User: A lysine on one of this CRM domain-containing protein's helices sits in a cluster of aspartates from a nanobody. What are the two sequences?

Target: MIQLSSKERAFLRKLAHNLEPIVRIGKDGIDENVLKSIAEVVKKRELIKVKILQNSSVEIDREMADEIARDTKSVFVDRIGKILIFFKPKTTKDAKITPEFNEFRKSRKNKR

Starting nanobody: EVQLVESGGGLVQAGGSLRLSCVASGIIKRDDVMAWYRQPPGNERDWVATIINDVTNYADSVKGRFTVSRDNAKNTLYLQMNSLEPEDTATYYCWDDDRNIWGQGTLVTVSS

In silico complex, binder last:
Amino acid sequence: MIQLSSKERAFLRKLAHNLEPIVRIGKDGIDENVLKSIAEVVKKRELIKVKILQNSSVEIDREMADEIARDTKSVFVDRIGKILIFFKPKTTKDAKITPEFNEFRKSRKNKR
Amino acid sequence: EVQLVESGGGLVQAGGSLRLSCVASGIIKRDDVMAWYRQPPGNERDWVATIINDVTNYADSVKGRFTVSRDNAKNTLYLQMNSLEPEDTATYYCWDDDRNIWGQGTLVTVSS
Repeated sequence: MIQLSSKERAFLRKLAHNLEPIVRIGKDGIDENVLKSIAEVVKKRELIKVKILQNSSVEIDREMADEIARDTKSVFVDRIGKILIFFKPKTTKDAKITPEFNEFRKSRKNKR
Repeated sequence: EVQLVESGGGLVQAGGSLRLSCVASGIIKRDDVMAWYRQPPGNERDWVATIINDVTNYADSVKGRFTVSRDNAKNTLYLQMNSLEPEDTATYYCWDDDRNIWGQGTLVTVSS
């Protein structure tokens, strides 16, 4: 599990800006299928939005968001209203988000 | 270019069943994220169901009555709709998240 700095979270939030939510949490809350969906989609997409629907009574604080991330082998990036953002680095050649994130992270470490 | 074409809509009495099909003109992979949406007359398009790697997730209003499935050999996504209610009346759309494309829709009318 990687840890994200405030600047890395802001970078990922910027990349997520135009993404549509792809997993939704309804009145049944976070069940096995929701967790499996998040895990499968974040593995493929690297960066995803999850929407908490209006009819959901689930309150998702930082601790619960971090638990979802652990259960889906991803990292919680941020919450914007009813939208949760998750990130999972992808090491395959078809990765689109992870290379940009790694480049951003490397430029900060090199103190250039 | 891949196109999506929905079919199977029609007029059905409450309590009845319909199976919708969404045929893609190209190859659909198991890890493609695909979904069904519906637009009731005079209303916004609502999410119905999503599938990735045979993991499914459903809107609260259809859970237990609708089943999404995929036949990758036929490049076809299905929506089996059981116990239909008048509130299920809508134009049903197939969506492919990977390609960000929609079908043209198929109308389902449920009469009481």

Advisor: That is the target's Lys44, numbering sequentially along each chain rather than by an antibody scheme. It forms salt bridges with the binder's Asp31 and Asp32 in CDR1 and Asp98 in CDR3, while the neighboring Arg45 pairs with binder Asp97 and Asp98. CDR2 lies along the same helical stretch, and the framework reaches the target's Arg24 and the loop around Lys27.

All structures and outcomes here are computed, with no experimental confirmation. Each design is compared with the parent sequence, the best so far.

User: What do aspartate 32 to glutamate and asparagine 57 to arginine do together?

Advisor: The design ranks far lower, and the model cannot place it reliably. Binder Asp32 pairs with target Lys44, while Asn57 in CDR2 only grazes the target's Arg24, Asn33, Val34 and Ser37. Arginine might crowd that spot or repel Arg24, but the edits cannot be separated.

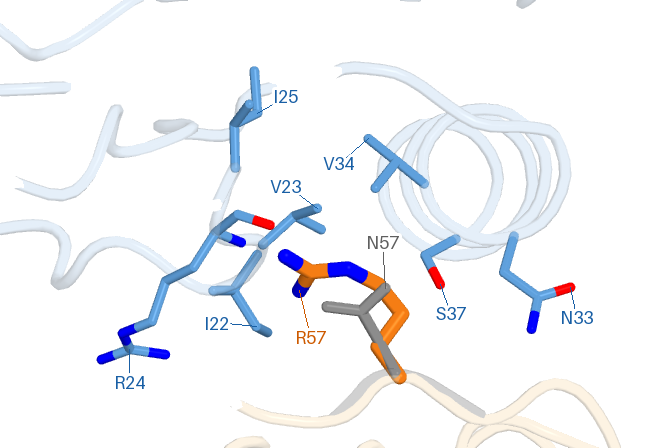
Asparagine 57 to arginine, overlaid on the parent's pose near target Arg24, Asn33, Val34 and Ser37, with the old side chain gray, the new orange and the target blue. The close-ups each come from a single predicted structure, whose polar contacts are dashed; the discussion ignores those that don't recur across predictions.

User: What about asparagine 53 to serine with aspartate 98 to glycine?

Advisor: This scores below the parent sequence, with no dependable pose. The parent's Asn53, in CDR2, hydrogen-bonds to target Glu40. Glycine cannot make Asp98's salt bridges to Lys44 and Arg45, a plausible cost.

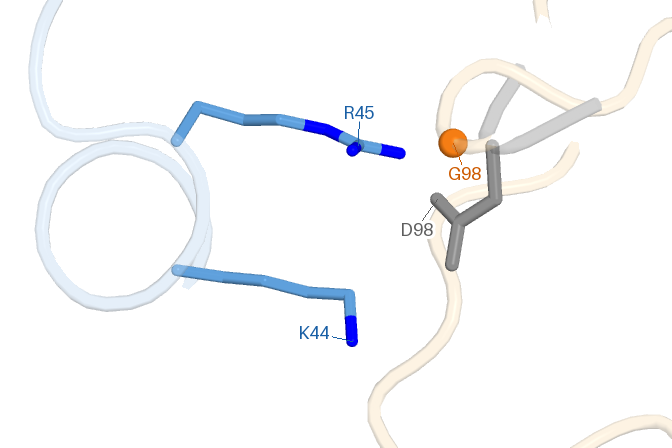
Aspartate 98 to glycine, with target Lys44 and Arg45.

User: And asparagine 53 to arginine with asparagine 57 to threonine?

Advisor: The predicted effect is strongly negative. Both CDR2 amides are replaced, including the one bonded to target Glu40, and the pose is too uncertain to show which matters.

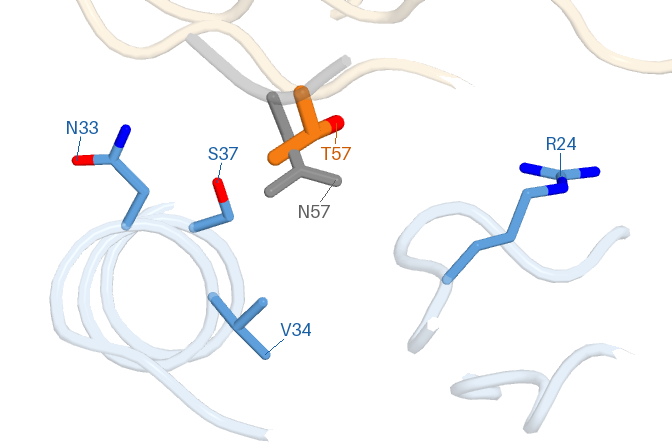
Asparagine 57 to threonine, with target Arg24, Asn33, Val34 and Ser37.

User: How do valine 55 to proline and aspartate 98 to glutamate fare?

Advisor: They rank much worse, without a settled pose. Binder Val55 rests against target Lys36 and Ser37, and proline may distort CDR2 there. Glutamate keeps Asp98's charge but lengthens its reach, so either edit could be responsible.

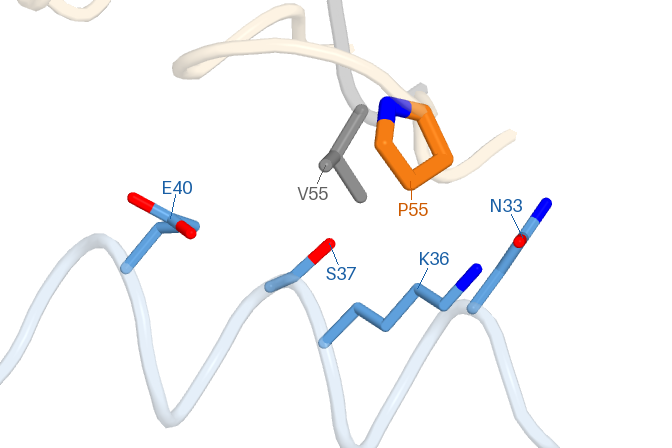
Valine 55 to proline, overlaid on the parent's pose near target Lys36 and Ser37.

User: What does threonine 56 to valine do?

Advisor: It ranks higher and becomes the parent sequence. Thr56 in CDR2 makes a backbone hydrogen bond to target Asn33, which valine only brushes, so that contact does not explain the gain. Binder Asn57 now lies against target Val34 and hydrogen-bonds to Ser37, suggesting the loop settles differently.

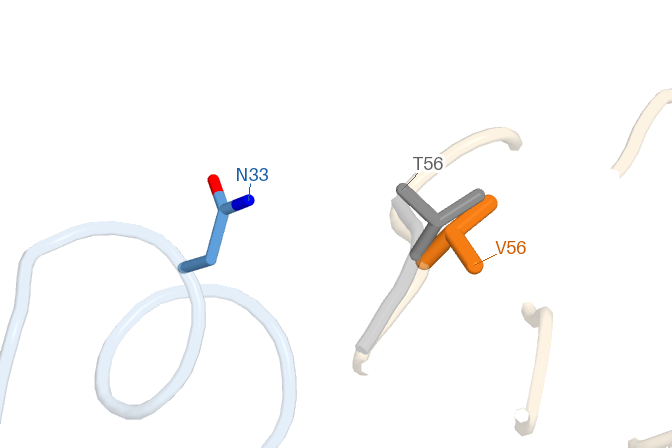
Threonine 56 to valine, with target Asn33.

User: What follows from asparagine 53 to histidine and aspartate 98 to tyrosine?

Advisor: The design is much less likely to bind, by the model, and its position is unresolved. Rings replace the amide facing target Glu40 and the acid facing Lys44 and Arg45. Added bulk or lost charge could account for it.

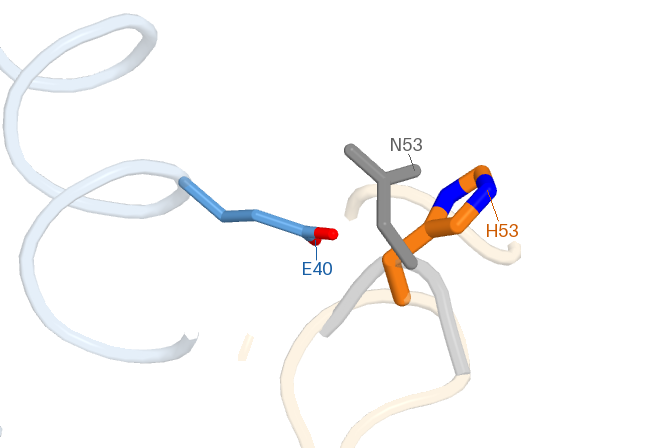
Asparagine 53 to histidine, with target Glu40.

User: And asparagine 53 to arginine alone?

Advisor: It ranks lower. Arginine trades the hydrogen bond to target Glu40 for a salt bridge, but binder Asp31 loses its packing against Lys44. Matching charges is not enough here, perhaps because the long side chain fits less well.

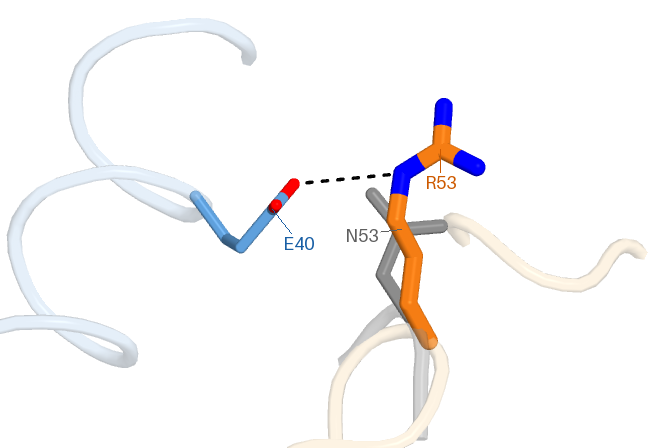
Asparagine 53 to arginine, with target Glu40.

User: What about asparagine 57 to serine?

Advisor: It scores far below the parent sequence, and no trustworthy pose emerges. Serine can still hydrogen-bond, but may be too short to replace asparagine against target Val34 and Ser37.

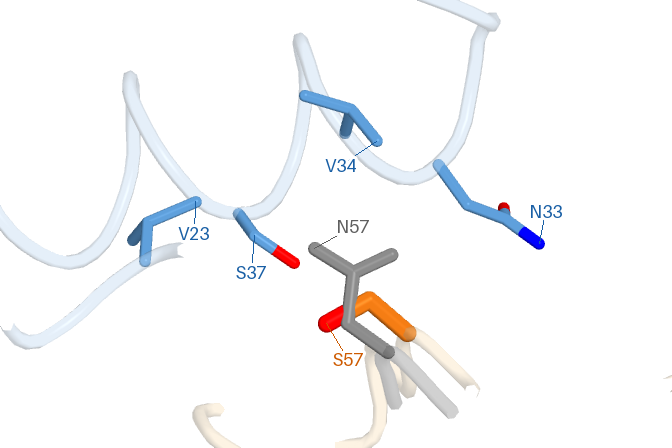
Asparagine 57 to serine, with target Val34 and Ser37.

User: Suppose the edits are valine 33 to phenylalanine and aspartate 98 to phenylalanine?

Advisor: The pair ranks far worse, leaving the pose uncertain. Binder Val33 in CDR1 nestles against target Ile22 and Arg45, where a ring may not fit. Asp98's salt bridges are also impossible for phenylalanine.

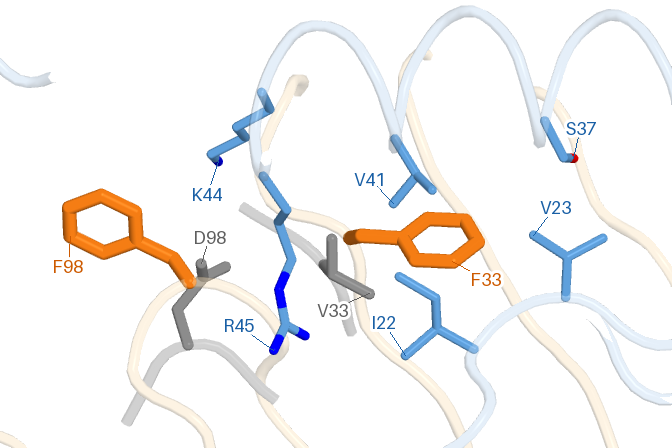
Valine 33 and aspartate 98 to phenylalanine, with target Ile22, Val41, Lys44 and Arg45.

User: How about aspartate 32 to glutamine with threonine 50 to serine?

Advisor: The predicted effect is negative. Neutral Gln32 makes no lasting contact in place of the salt bridge to target Lys44, and binder Asp31 stops packing against that lysine. In CDR2, Thr50 skims target Ile22 and Arg24, and serine only Arg24. The lost charge seems the likelier cause, though it is not isolated.

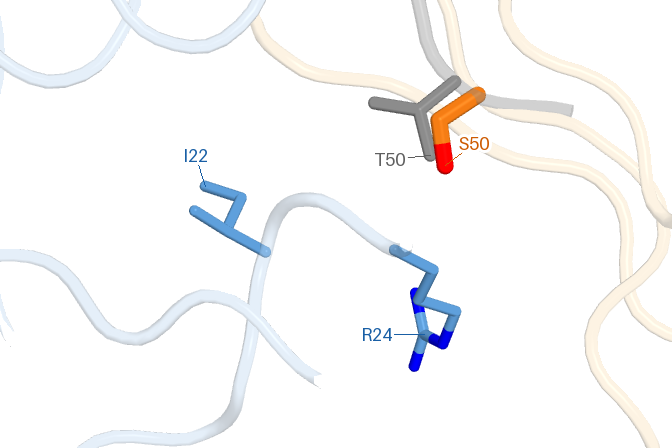
Threonine 50 to serine, with target Ile22 and Arg24.

User: And valine 55 to asparagine with asparagine 57 to serine?

Advisor: This ranks much lower, with no clear placement. Binder Val55's nonpolar contact with target Lys36 and Ser37 is replaced, but Ser57 is already very costly alone, so little is learned about position 55.

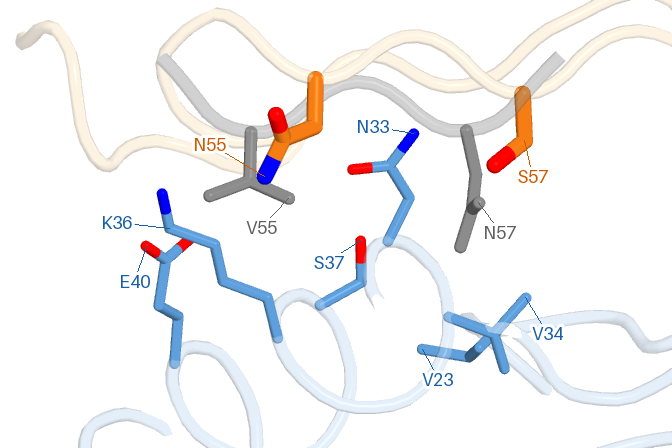
Valine 55 to asparagine and asparagine 57 to serine, with target Val34, Lys36 and Ser37.

User: What of valine 55 to glutamine with asparagine 57 to tryptophan?

Advisor: They score well below the parent sequence and yield no reliable complex. Both side chains grow where CDR2 meets target Val34, Lys36 and Ser37, so crowding is possible.

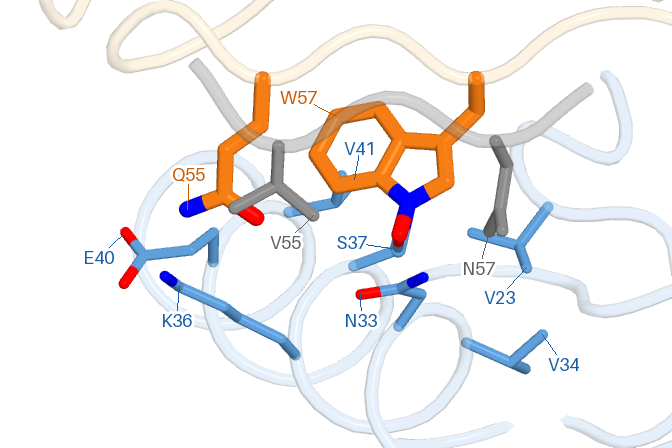
Valine 55 to glutamine and asparagine 57 to tryptophan, with target Val34, Lys36 and Ser37.

User: What does asparagine 57 to aspartate do?

Advisor: Its predicted effect is large and negative, and the pose becomes doubtful. Aspartate has nearly the same shape beside target Val34 and Ser37, but adds a charge and lacks the amide's hydrogen-bond donor. Together with serine's result, this suggests that the amide itself matters.

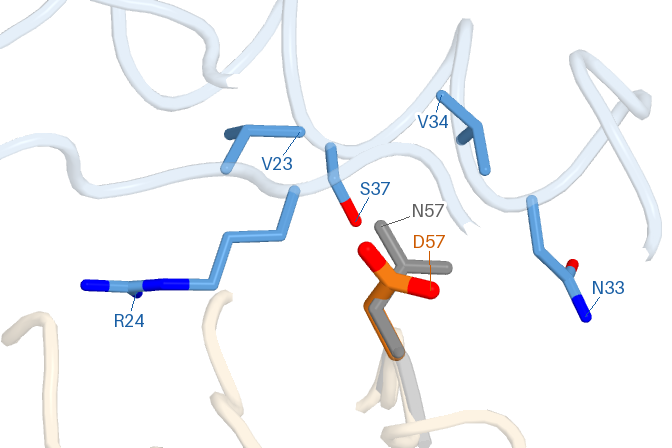
Asparagine 57 to aspartate, with target Arg24, Val34 and Ser37.

User: And isoleucine 52 to proline with asparagine 53 to tyrosine?

Advisor: The model finds this far less likely to bind and cannot settle on a pose. Binder Ile52 covers target Glu40 and Val41, beside Asn53's hydrogen bond. Proline could bend CDR2 and tyrosine could crowd the helix.

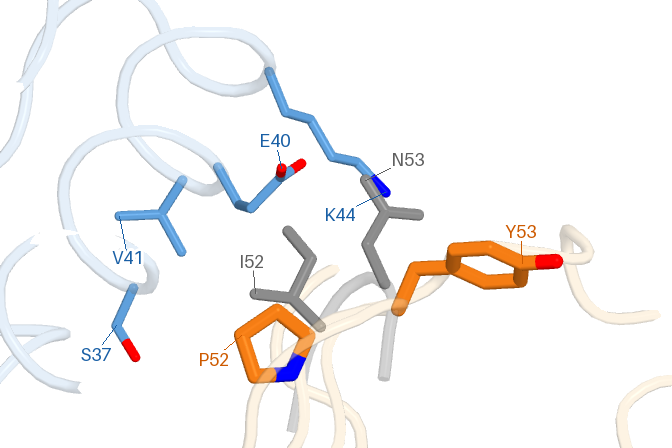
Isoleucine 52 to proline and asparagine 53 to tyrosine, overlaid on the parent's pose near target Glu40 and Val41.

User: How do valine 33 to isoleucine and asparagine 53 to serine compare?

Advisor: They rank better, and both carry forward. Binder Ile33 keeps valine's contacts with target Ile22 and Arg45 and also reaches Val41, plausibly filling a nonpolar gap. Ser53 retains the hydrogen bond to Glu40 with less packing, and binder Asp31 no longer packs against Lys44. Neither edit earns sole credit, but serine's acceptance here points toward Gly98 as the problem in its earlier pairing.

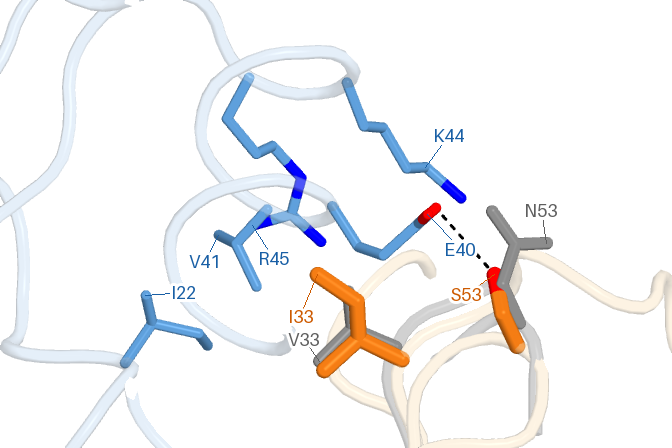
Valine 33 to isoleucine and asparagine 53 to serine, with target Ile22, Glu40, Val41 and Arg45.

User: What if aspartates 97 and 98 both go to serine?

Advisor: The design ranks far lower and has no convincing pose. Neutral serines cannot supply CDR3's salt bridges to target Lys44 and Arg45, which probably help anchor the binder.

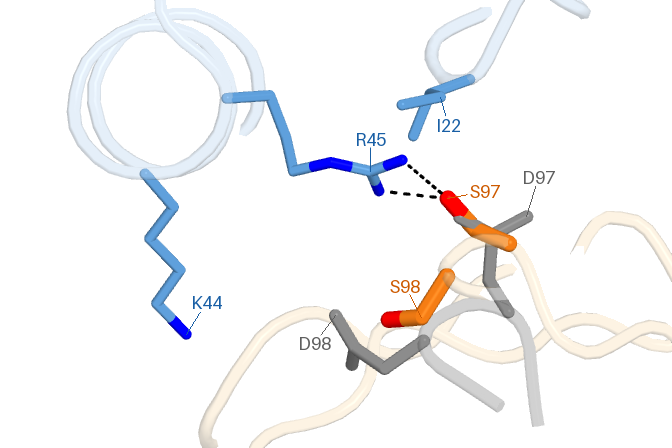
Aspartates 97 and 98 to serine, with target Lys44 and Arg45.

User: And valine 55 to alanine?

Advisor: It scores above the parent sequence and replaces it. Alanine still touches target Lys36 and Ser37, but leaves Asn33. Binder Asp54 gains a salt bridge to Lys36, and binder Ile33 reaches Lys44. Binder Asn57 gives up target Asn33 and its bond to Ser37 for a hydrogen bond to Arg24's backbone, while binder Tyr37 loses its bond to Arg24. The smaller side chain may let CDR2 reseat.

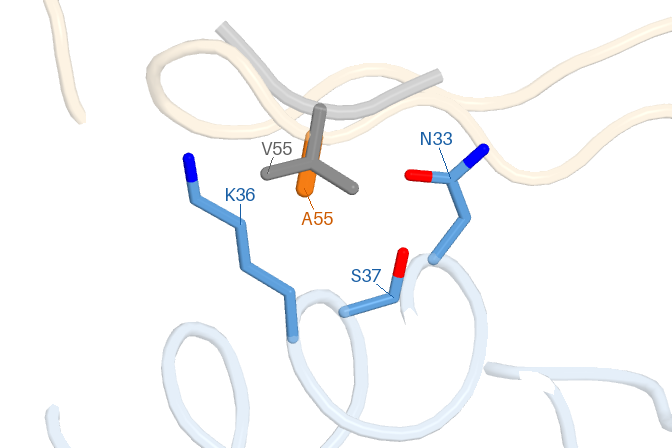
Valine 55 to alanine, with target Asn33, Lys36 and Ser37.

User: What about serine 53 to asparagine with asparagine 100 to lysine?

Advisor: The predicted effect is positive, and both edits are kept. The contacts do not explain why. Like the parent's serine, Asn53 hydrogen-bonds to and lies against target Glu40. In CDR3, Asn100 has no steady contact, whereas Lys100 sits near the like-charged Arg45, and binder Asp54's salt bridge to Lys36 disappears.

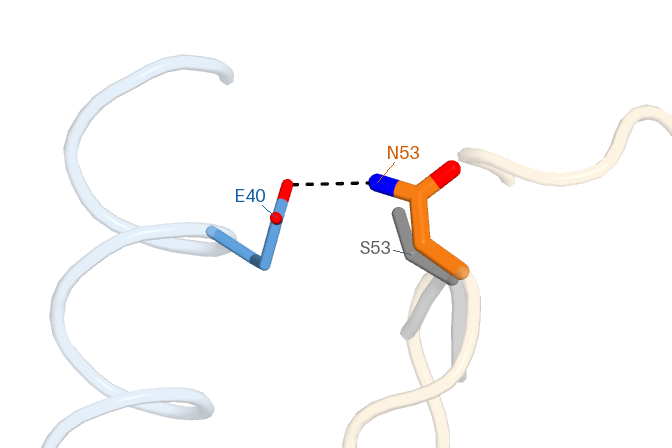
Serine 53 to asparagine, with target Glu40.

User: Which design is best overall?

Advisor: That last one, which ranks far higher than the start and has a confidently predicted interface. It carries valine 33 to isoleucine, valine 55 to alanine, threonine 56 to valine and asparagine 100 to lysine.

Final nanobody: EVQLVESGGGLVQAGGSLRLSCVASGIIKRDDIMAWYRQPPGNERDWVATIINDAVNYADSVKGRFTVSRDNAKNTLYLQMNSLEPEDTATYYCWDDDRKIWGQGTLVTVSS

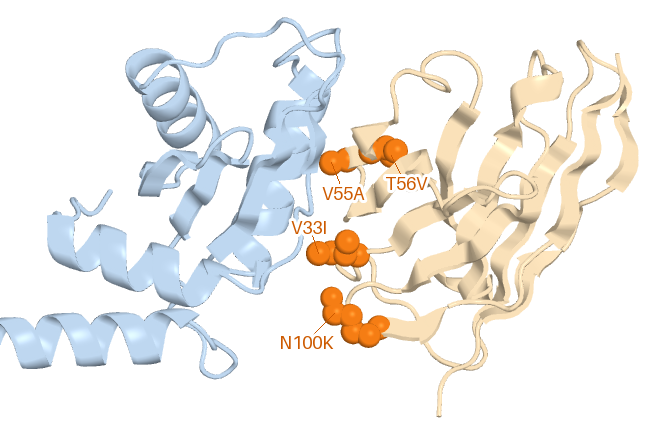
The final complex, with the target pale blue, the binder pale orange and side chains that differ from the start as orange spheres.

User: What does this target want from a binder?

Advisor: The predictions favor acidic side chains around target Lys44 and Arg45, supplied by binder Asp31, Asp32, Asp97 and Asp98. Every design altering one of the last three ranks lower, though always with a second edit present.

Along the helix, they favor isoleucines at binder 33 and 52 against target Val41, asparagine or serine at binder 53 for Glu40, alanine at 55 beside Lys36, and valine at 56. Binder 57 appears to need asparagine, as even serine and aspartate rank far worse. The framework contacts, never edited, are binder Trp47 on target Arg24, Asp60 at Gly26, Lys27 and Asn55, and Lys63 paired with Asp28.

The predictions argue against replacing binder Asn57, neutralizing the aspartates or placing arginine at 53. On the weaker evidence of paired edits, they also disfavor prolines in CDR2 and aromatic rings at 33, 53 or 98.